The target is probable prefoldin subunit 6 from Tetranychidae.

Target sequence: MESKNMSTKLADEIAKFNNLQKEYQKVCTTHQQLDEQLNENKIVKQEFDLLDESSAVYKLIGPALIKQELKEAKDNVQNRIKYISTEMKKQEELLKRIEKQQLEQKEVIGKLQKQG

Starting minibinder: GKIVQNFKVPDPDGDDDDAINVKIFQDTKNLWVIKLEDADGEQVRHILVLPDPDDDDVDEEALEEAIEEVVAEAVEAIRERRRRRRRRQ

Folding the sequences together gives this model.
């Protein structure tokens, strides 16, 4: 007897659907955090684009301000933006996969409800 | 951006044409912007200060003191450059 009763099988499939909803929310939260970080770094990049040859950039390391090379500091901000953007795309792809799994699970649940 | 400080550093010799205006902004928690302007409002220095985004324990009083030192150094550099130009004439 591989199959118990339809009530137990239906409950198992509903639990899987609920777990997909929980995963979806976690990915949405991560995506929102990355979006906030991206916006902050874009503001920093905008200020770097306004600098000229007389400008200076300092980084706070512990209690001290350490002067940075302008080109290196600008490159670091741009690289951080690229990294965050790539991570956001990964989260977007994961959301699409979870959405597909939710639709498939919804169909399974619907078929089980008709059999009952 | 949020304006944190806006003040004038007068010339020690009392010449209003050599005063330097200092404006300090906090654009985000991770970006402070310091603009030094001449008496006509033209920008003469643009300084960015980047706190460590991973450091939640930034001592704001120590940061303010460090920024004051950077501003003082920048003002002196501007004034020393002006004195050197005069001596070469």
């Amino acid at each position: 007897m591989e199959s118990k009763n339809m009530s137990t099988k239906l409950a198992d499939e509903i639990a899987k659907f609920n777990n997909l909803q929980k995963e979806y929310q976690k990915v949405c939260t991560t995506h929102q955090q990355l979006d906030e970080q991206l916006n902050e770094n874009k503001i920093v990049k905008q200020e770097f684009d306004l600098l000229d040859e007389s400008s200076a950039v300092y980084k706070l390391i512990g209690p001290a301000l350490i002067k940075q090379e302008l080109k290196e500091a600008k490159d670091n901000v741009q690289n951080r933006i690229k990294y965050i953007s790539t991570e956001m795309k990964k989260q977007e792809e994961l959301l699409k996969r979870i959405e597909k799994q939710q639709l498939e699970q919804k169909e399974v649940i619907g078929k089980l409800q008709k059999q009952g | 951006g949020k304006i944190v400080q806006n003040f004038k550093v007068p010339d020690p010799d009392g010449d209003d044409d050599d005063a330097i205006n200092v404006k300090i902004f906090q654009d985000t928690k991770n970006l402070w912007v310091i603009k030094l302007e001449d008496a006509d409002g033209e920008q003469v220095r643009h300084i960015l200060v980047l706190p460590d985004p991973d450091d939640d324990d930034v001592d704001e009083e120590a940061l303010e003191e460090a920024i004051e030192e950077v501003v003082a150094e920048a003002v002196e550099a501007i004034r020393e450059r002006r004195r050197r130009r005069r001596r070469r004439q």

All structures and outcomes here are computer predictions, with nothing measured in a lab.

The first candidate makes three replacements in the binder: K29→E and D52→E in loops, and V44→S in strand 4. The old residues only graze target E40, L60 and S54, respectively. The set is predicted to be harmless, and the starting design remains the current lead. The binder repositions, S44 still grazes target S54, and neither glutamate finds a steady partner. These peripheral positions probably contribute little.

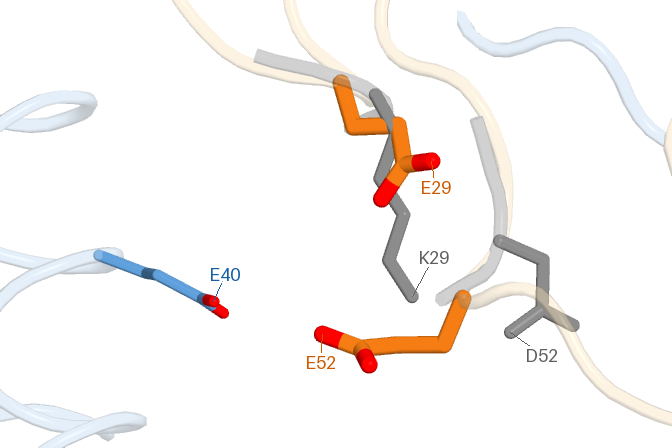
D52→E and K29→E near target E40, with the old binder overlaid on the new pose; old side chains are gray, new ones orange and target residues blue. Throughout, dashed lines are the polar contacts of just the one model drawn; the text counts only contacts that most of the models share.

Next come V33→R in strand 3 and H46→E and L50→V in strand 4. V33 rests against target E47, while H46 hydrogen-bonds to E47 and touches target L50 and L51. The binder's own L50 contacts target F48 and V57. This is a much poorer predicted binder. R33 forms a salt bridge with target E47, but E46 keeps only a backbone link to target A56, and V50 loses V57. The lost packing may outweigh the new charge pair.

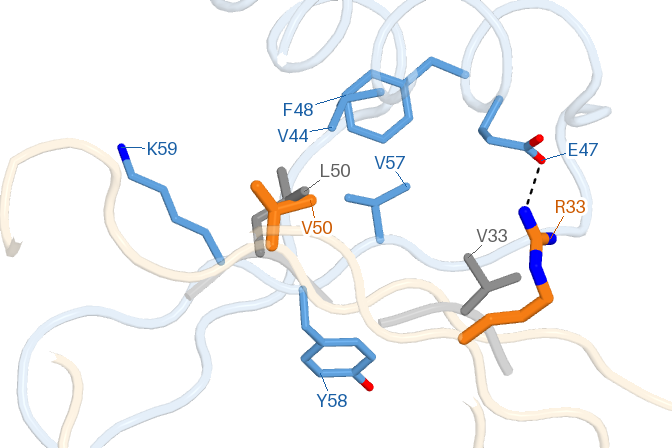
L50→V and V33→R among target E47, F48 and V57.

Consider L31→M, L48→Y, L50→K and D52→G. L31, in strand 3, covers target I43, V44 and E47. L48, in strand 4, nestles among target E47, F48, L51 and V57, beside L50's site, while D52 is peripheral. Together they are predicted to be very harmful. No reliable binding arrangement emerges, perhaps because three leucines facing a largely nonpolar surface change at once.

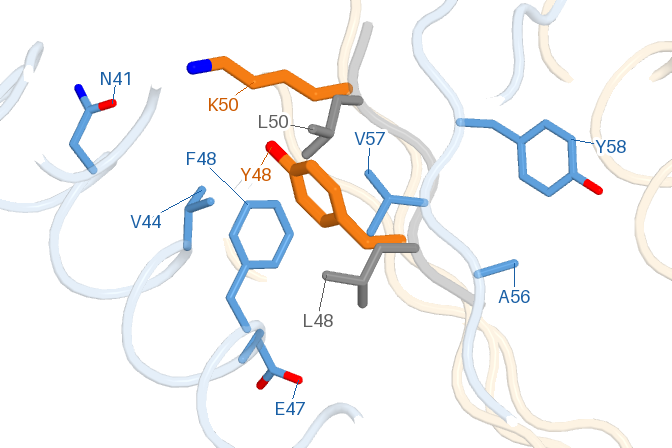
L48→Y and L50→K with target V44, F48 and V57.

Another candidate combines A39→P, in a loop without steady target contact, with I47→A and L48→D. I47 lies against target A56 and Y58, and L48's backbone pairs with the same residues. The result is a far poorer predicted binder, with no dependable placement. Alanine offers less packing surface, and aspartate is probably costly to bury near target F48.

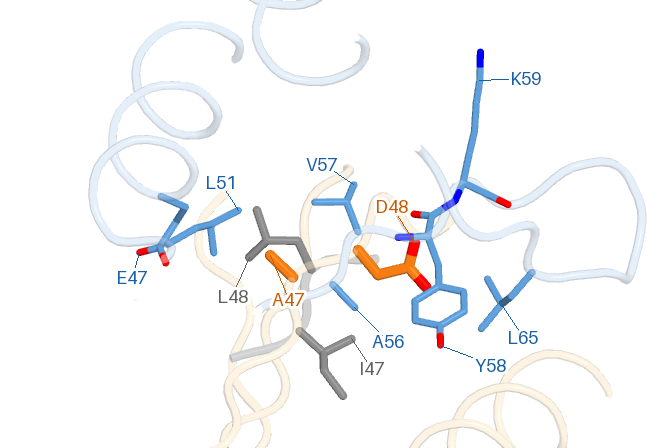
L48→D and I47→A, overlaid on the earlier pose, with target L51, V57 and Y58.

L48→D now appears with P10→D and V70→A. P10 is in a loop with no steady target partner, whereas V70, in the helix, leans on target Y58. This combination is predicted to be severely harmful, and the complex is again uncertain. The shared aspartate is a suspect, though neither candidate isolates it.

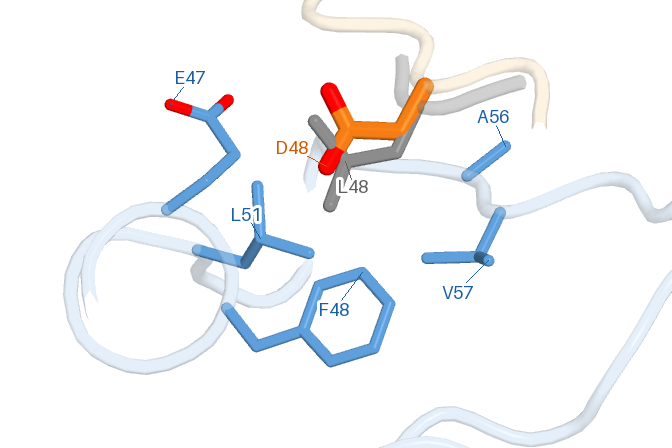
L48→D with target E47, F48, L51 and V57.

Take D27→Q, Q43→K and L48→E. D27, in strand 2, sits near the like charge of target E47, which L48 also touches. Q43, in strand 4, has no steady contact. The candidate is a poorer predicted binder. Q27 hydrogen-bonds to target E47 and K43 pairs with target D52, but E48 loses target V57 and brings its own negative charge near E47. That may cancel the gains.

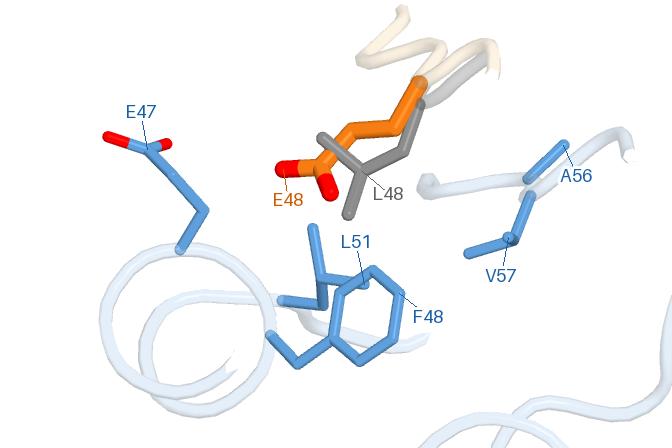
L48→E among target E47, F48, L51 and V57.

The next replacements are T28→W, H46→Q and L50→F. T28, in strand 2, touches target I43, H46 bonds to target E47, and L50 meets target F48 and V57. They are predicted to be strongly harmful. The binder's position is too uncertain for reading contacts, though the two bulky rings could be hard to accommodate.

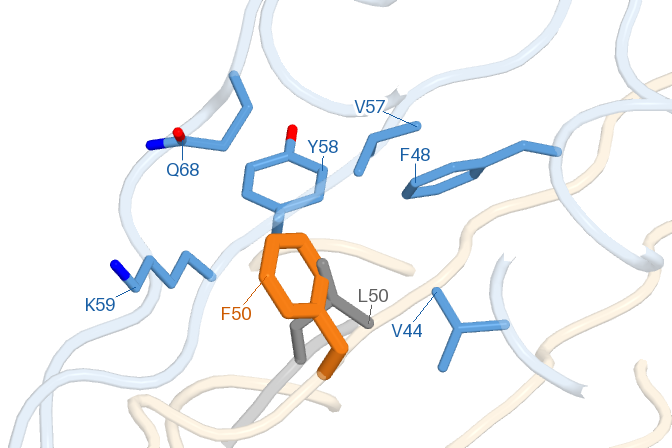
L50→F near target V44, F48 and V57.

Strand 4 then takes R45→L, I47→M and V49→W, alongside V70→A in the helix. R45 brushes target S54, I47 and V70 contact target Y58, and V49 contacts target L65. A much poorer predicted binder results, without a trustworthy docking position. Reshaping so much of the cover over target Y58 and L65 may spoil the fit.

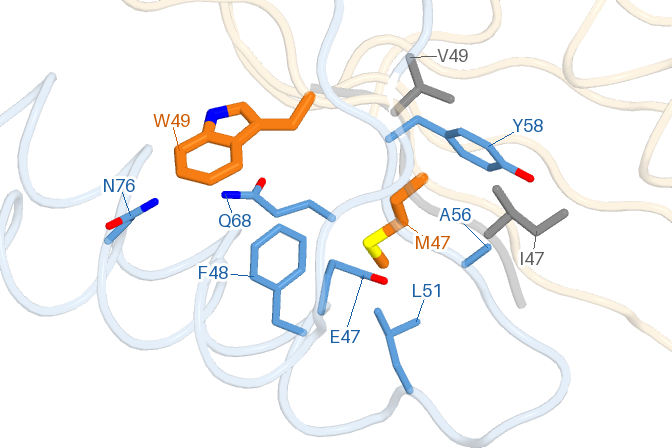
V49→W and I47→M with target A56 and Y58.

Now examine L48→A and L50→R, with A66→R and I67→M in the helix. Both leucines touch target F48 and V57, A66 rests on target L65, and I67 skims it. The changes are predicted to be harmless, and the current lead stands. Both strand positions keep their backbone hydrogen bonds. R50 reaches target N41 and V44, despite the like charge of target R80, and R66 bonds to the backbone of target P63. Thus the leucines are not indispensable, perhaps because new contacts compensate while the strands stay paired.

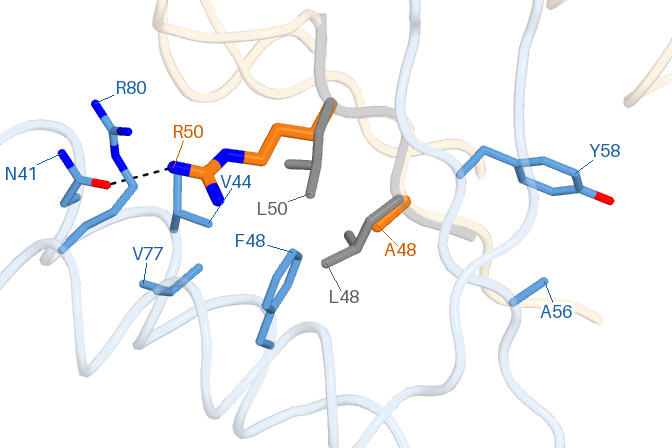
L50→R and L48→A with target N41, V44, F48 and R80.

The following candidate carries D27→N, L31→N, L48→M and A66→Y. D27, L31 and L48 surround target E47, L31 also covers target I43 and V44, and A66 meets target L65. It is a poorer predicted binder. M48 preserves leucine's contacts, N27 bonds to target E47, and Y66 adds target L60 and P63. However, N31 retains only target V44, and N30 loses its hydrogen bond to target E40. Weaker coverage of this target helix may be the cost.

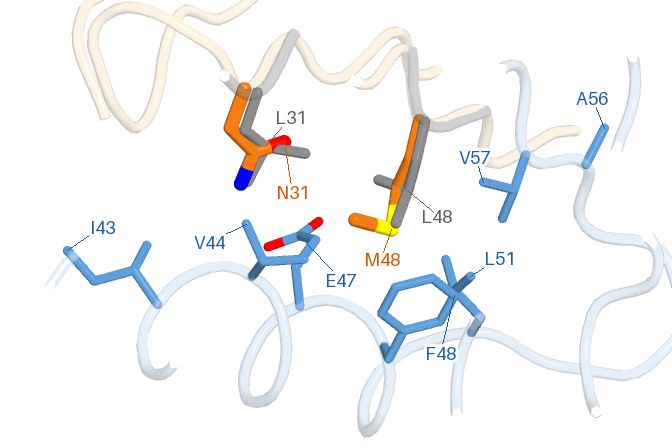
L48→M and L31→N with target I43, V44, E47 and F48.

Compare K29→Q, L31→F, R45→L and A66→L. K29 and R45 lightly touch target E40 and S54, while L31 spans target I43, V44 and E47, and A66 contacts target L65. These are predicted to be harmless, leaving the current lead in place. F31 holds target V44 and E47, Q29 settles against target E40, and L66 adds target A64. Those gains plausibly balance the lost contact with target I43.

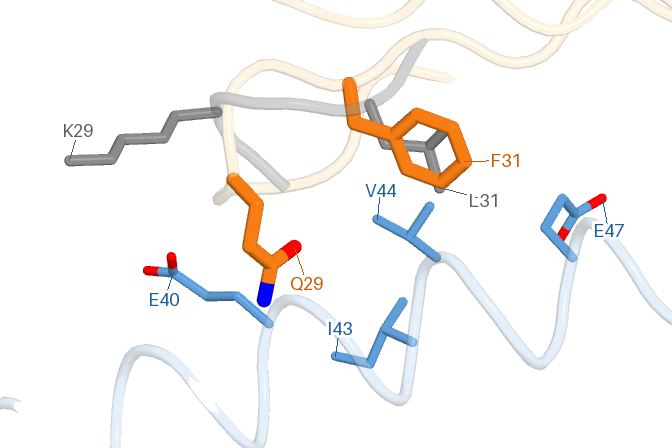
L31→F and K29→Q along target E40, I43, V44 and E47.

With L31→I, L48→I, L50→I and R45→E, three interface leucines become their isomer, and the arginine skimming target S54 reverses charge. The package is predicted to be harmful. The binder moves, I48 and I50 make only glancing contacts, and E45 approaches the negative target E47. Branching close to the backbone may fit differently even when hydrophobicity is preserved.

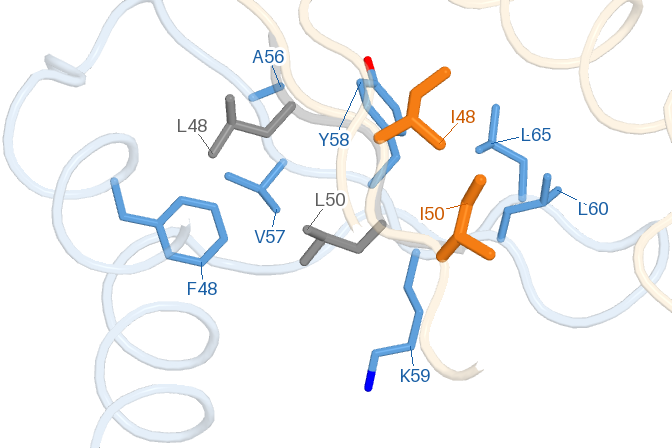
L48→I and L50→I with target F48, Y58 and L60.

Next are V33→F, V49→A, L50→Y and A66→V. V33 touches target E47, V49 and A66 touch target L65, and L50 lies against target F48 and V57. This makes a far poorer predicted binder, with no convincing placement. As with phenylalanine, a ring at position 50 may fit badly, but other replacements accompany it both times.

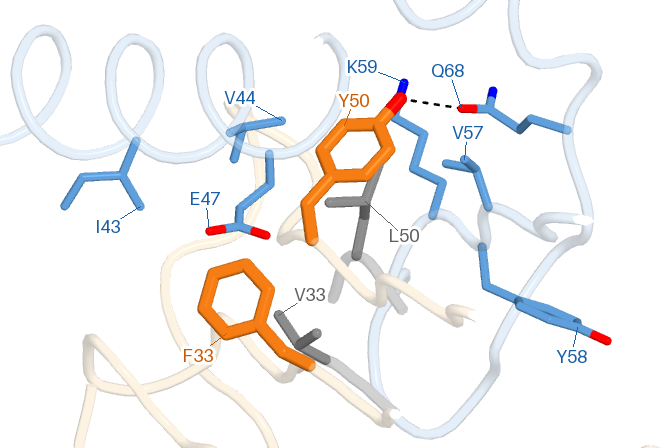
L50→Y and V33→F with target V44, E47 and V57.

In D27→H, L31→F, V33→H and L48→E, all four old residues border target E47. The effect is predicted to be very harmful. The binder docks differently: E48 pairs with target Y58 and L60 through its backbone and forms a salt bridge with target R80. F31 has no steady contact and H33 just brushes target V44, so the new bridge seemingly cannot offset the lost helix contacts.

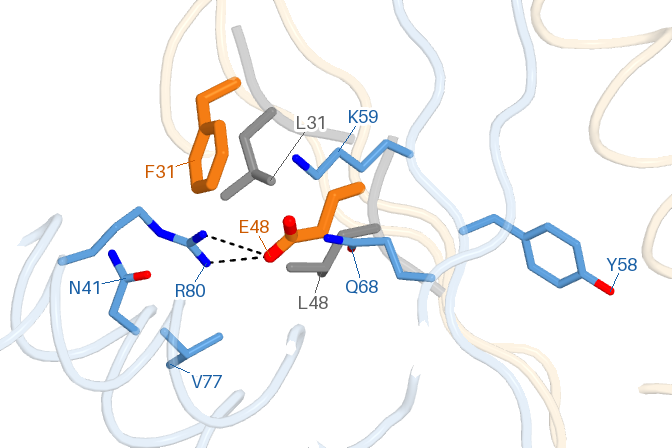
L48→E and L31→F, with the old binder overlaid on the new pose, and target Y58, K59 and R80.

Turn to H46→F, V49→E, P51→A and E73→D. H46 bonds to target E47 and A56, and V49 touches target L65. P51, in the loop after strand 4, grazes target L60, while E73, in the helix, has no steady partner. This is a better predicted binder and becomes the current lead.

Strand 4 slides by one residue. E49 takes over L50's backbone bonds to target Y58 and L60 and forms a salt bridge with target R80. A51 adds a backbone bond to target L60, plausibly because alanine has the amide hydrogen that proline lacks. F46 lies against target S55, A56 and Y58, and D73 hydrogen-bonds to Y58. The four replacements may well cooperate, and none can be credited alone.

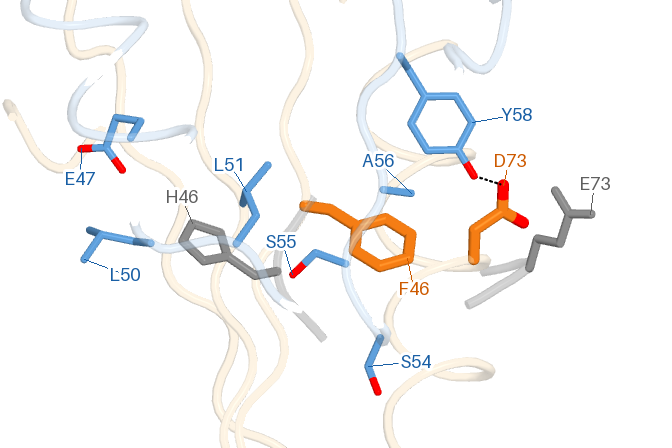
H46→F and E73→D with target S55, A56 and Y58.

This lead receives D18→G, D27→K and R81→Q. D18 is in a loop without steady contact, and D27 presses against target I43 and the similarly charged E47. R81, in the helix, bonds to target D52 and S54. The trio is predicted to be helpful and is carried forward as the current lead. G18 makes no steady contact and Q81 gives up the arginine's bonds, but K27 forms a salt bridge with target E47. Turning repulsion into attraction is the likeliest explanation.

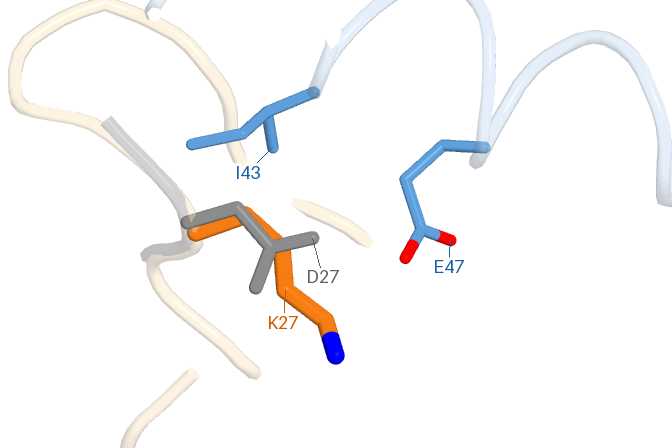
D27→K beside target I43 and E47.

Another candidate applies T28→D, E49→V, A51→V and Q81→R. T28 touches target I43, E49 bridges to target R80, A51 contacts target K59, L60 and I61, and Q81 skims target S54. It is a poorer predicted binder. V49 returns to target L65, positions 49 and 51 lose their backbone bonds, D28 nears the negative target E40, and R81 finds no steady partner. The strand appears to slip back toward its original alignment, which may explain the decline.

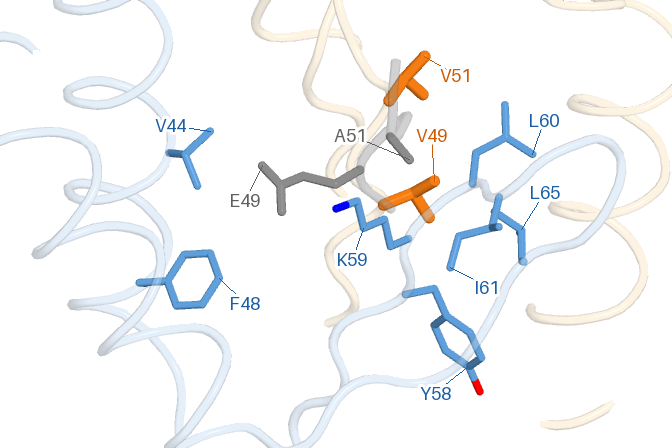
E49→V and A51→V with target Y58, L60, I61 and L65.

The best design carries D18→G, D27→K, H46→F, V49→E, P51→A, E73→D and R81→Q. It is a far better predicted binder than the start, with a confidently modelled interface.

Final sequence: GKIVQNFKVPDPDGDDDGAINVKIFQKTKNLWVIKLEDADGEQVRFILELADPDDDDVDEEALEEAIEEVVADAVEAIREQRRRRRRRQ

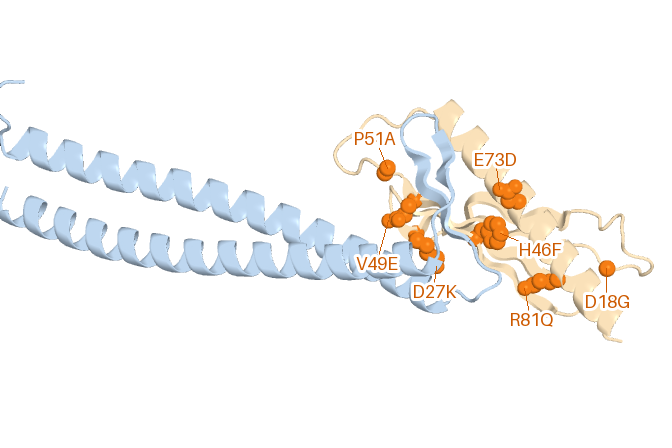
The whole final complex, with the target pale blue, the binder pale orange and side chains that differ from the start as orange spheres.

The predictions favor a binder strand paired with the backbone of target A56, Y58 and L60, here through positions 47, 49 and 51. In this alignment, they favor isoleucine at 47 against target F48, L51 and V57, glutamate at 49 facing target R80, and a small residue with a free amide hydrogen at 51. Nonpolar F46, L48 and V70 cover target Y58, with D73 supplying a hydrogen bond, while L50 and A66 cover target L60. Along the target helix, they favor hydrophobic side chains at 31 and 33 and a positive charge at 27 opposite E47.

The predictions generally disfavor acidic side chains near target E40 and E47 or buried against F48, bulky rings in the site between F48 and V57, and salt bridges gained at the expense of packing. These preferences come from combined replacements, and they belong to sites on the target, since a sliding strand changes which binder residue fills each one.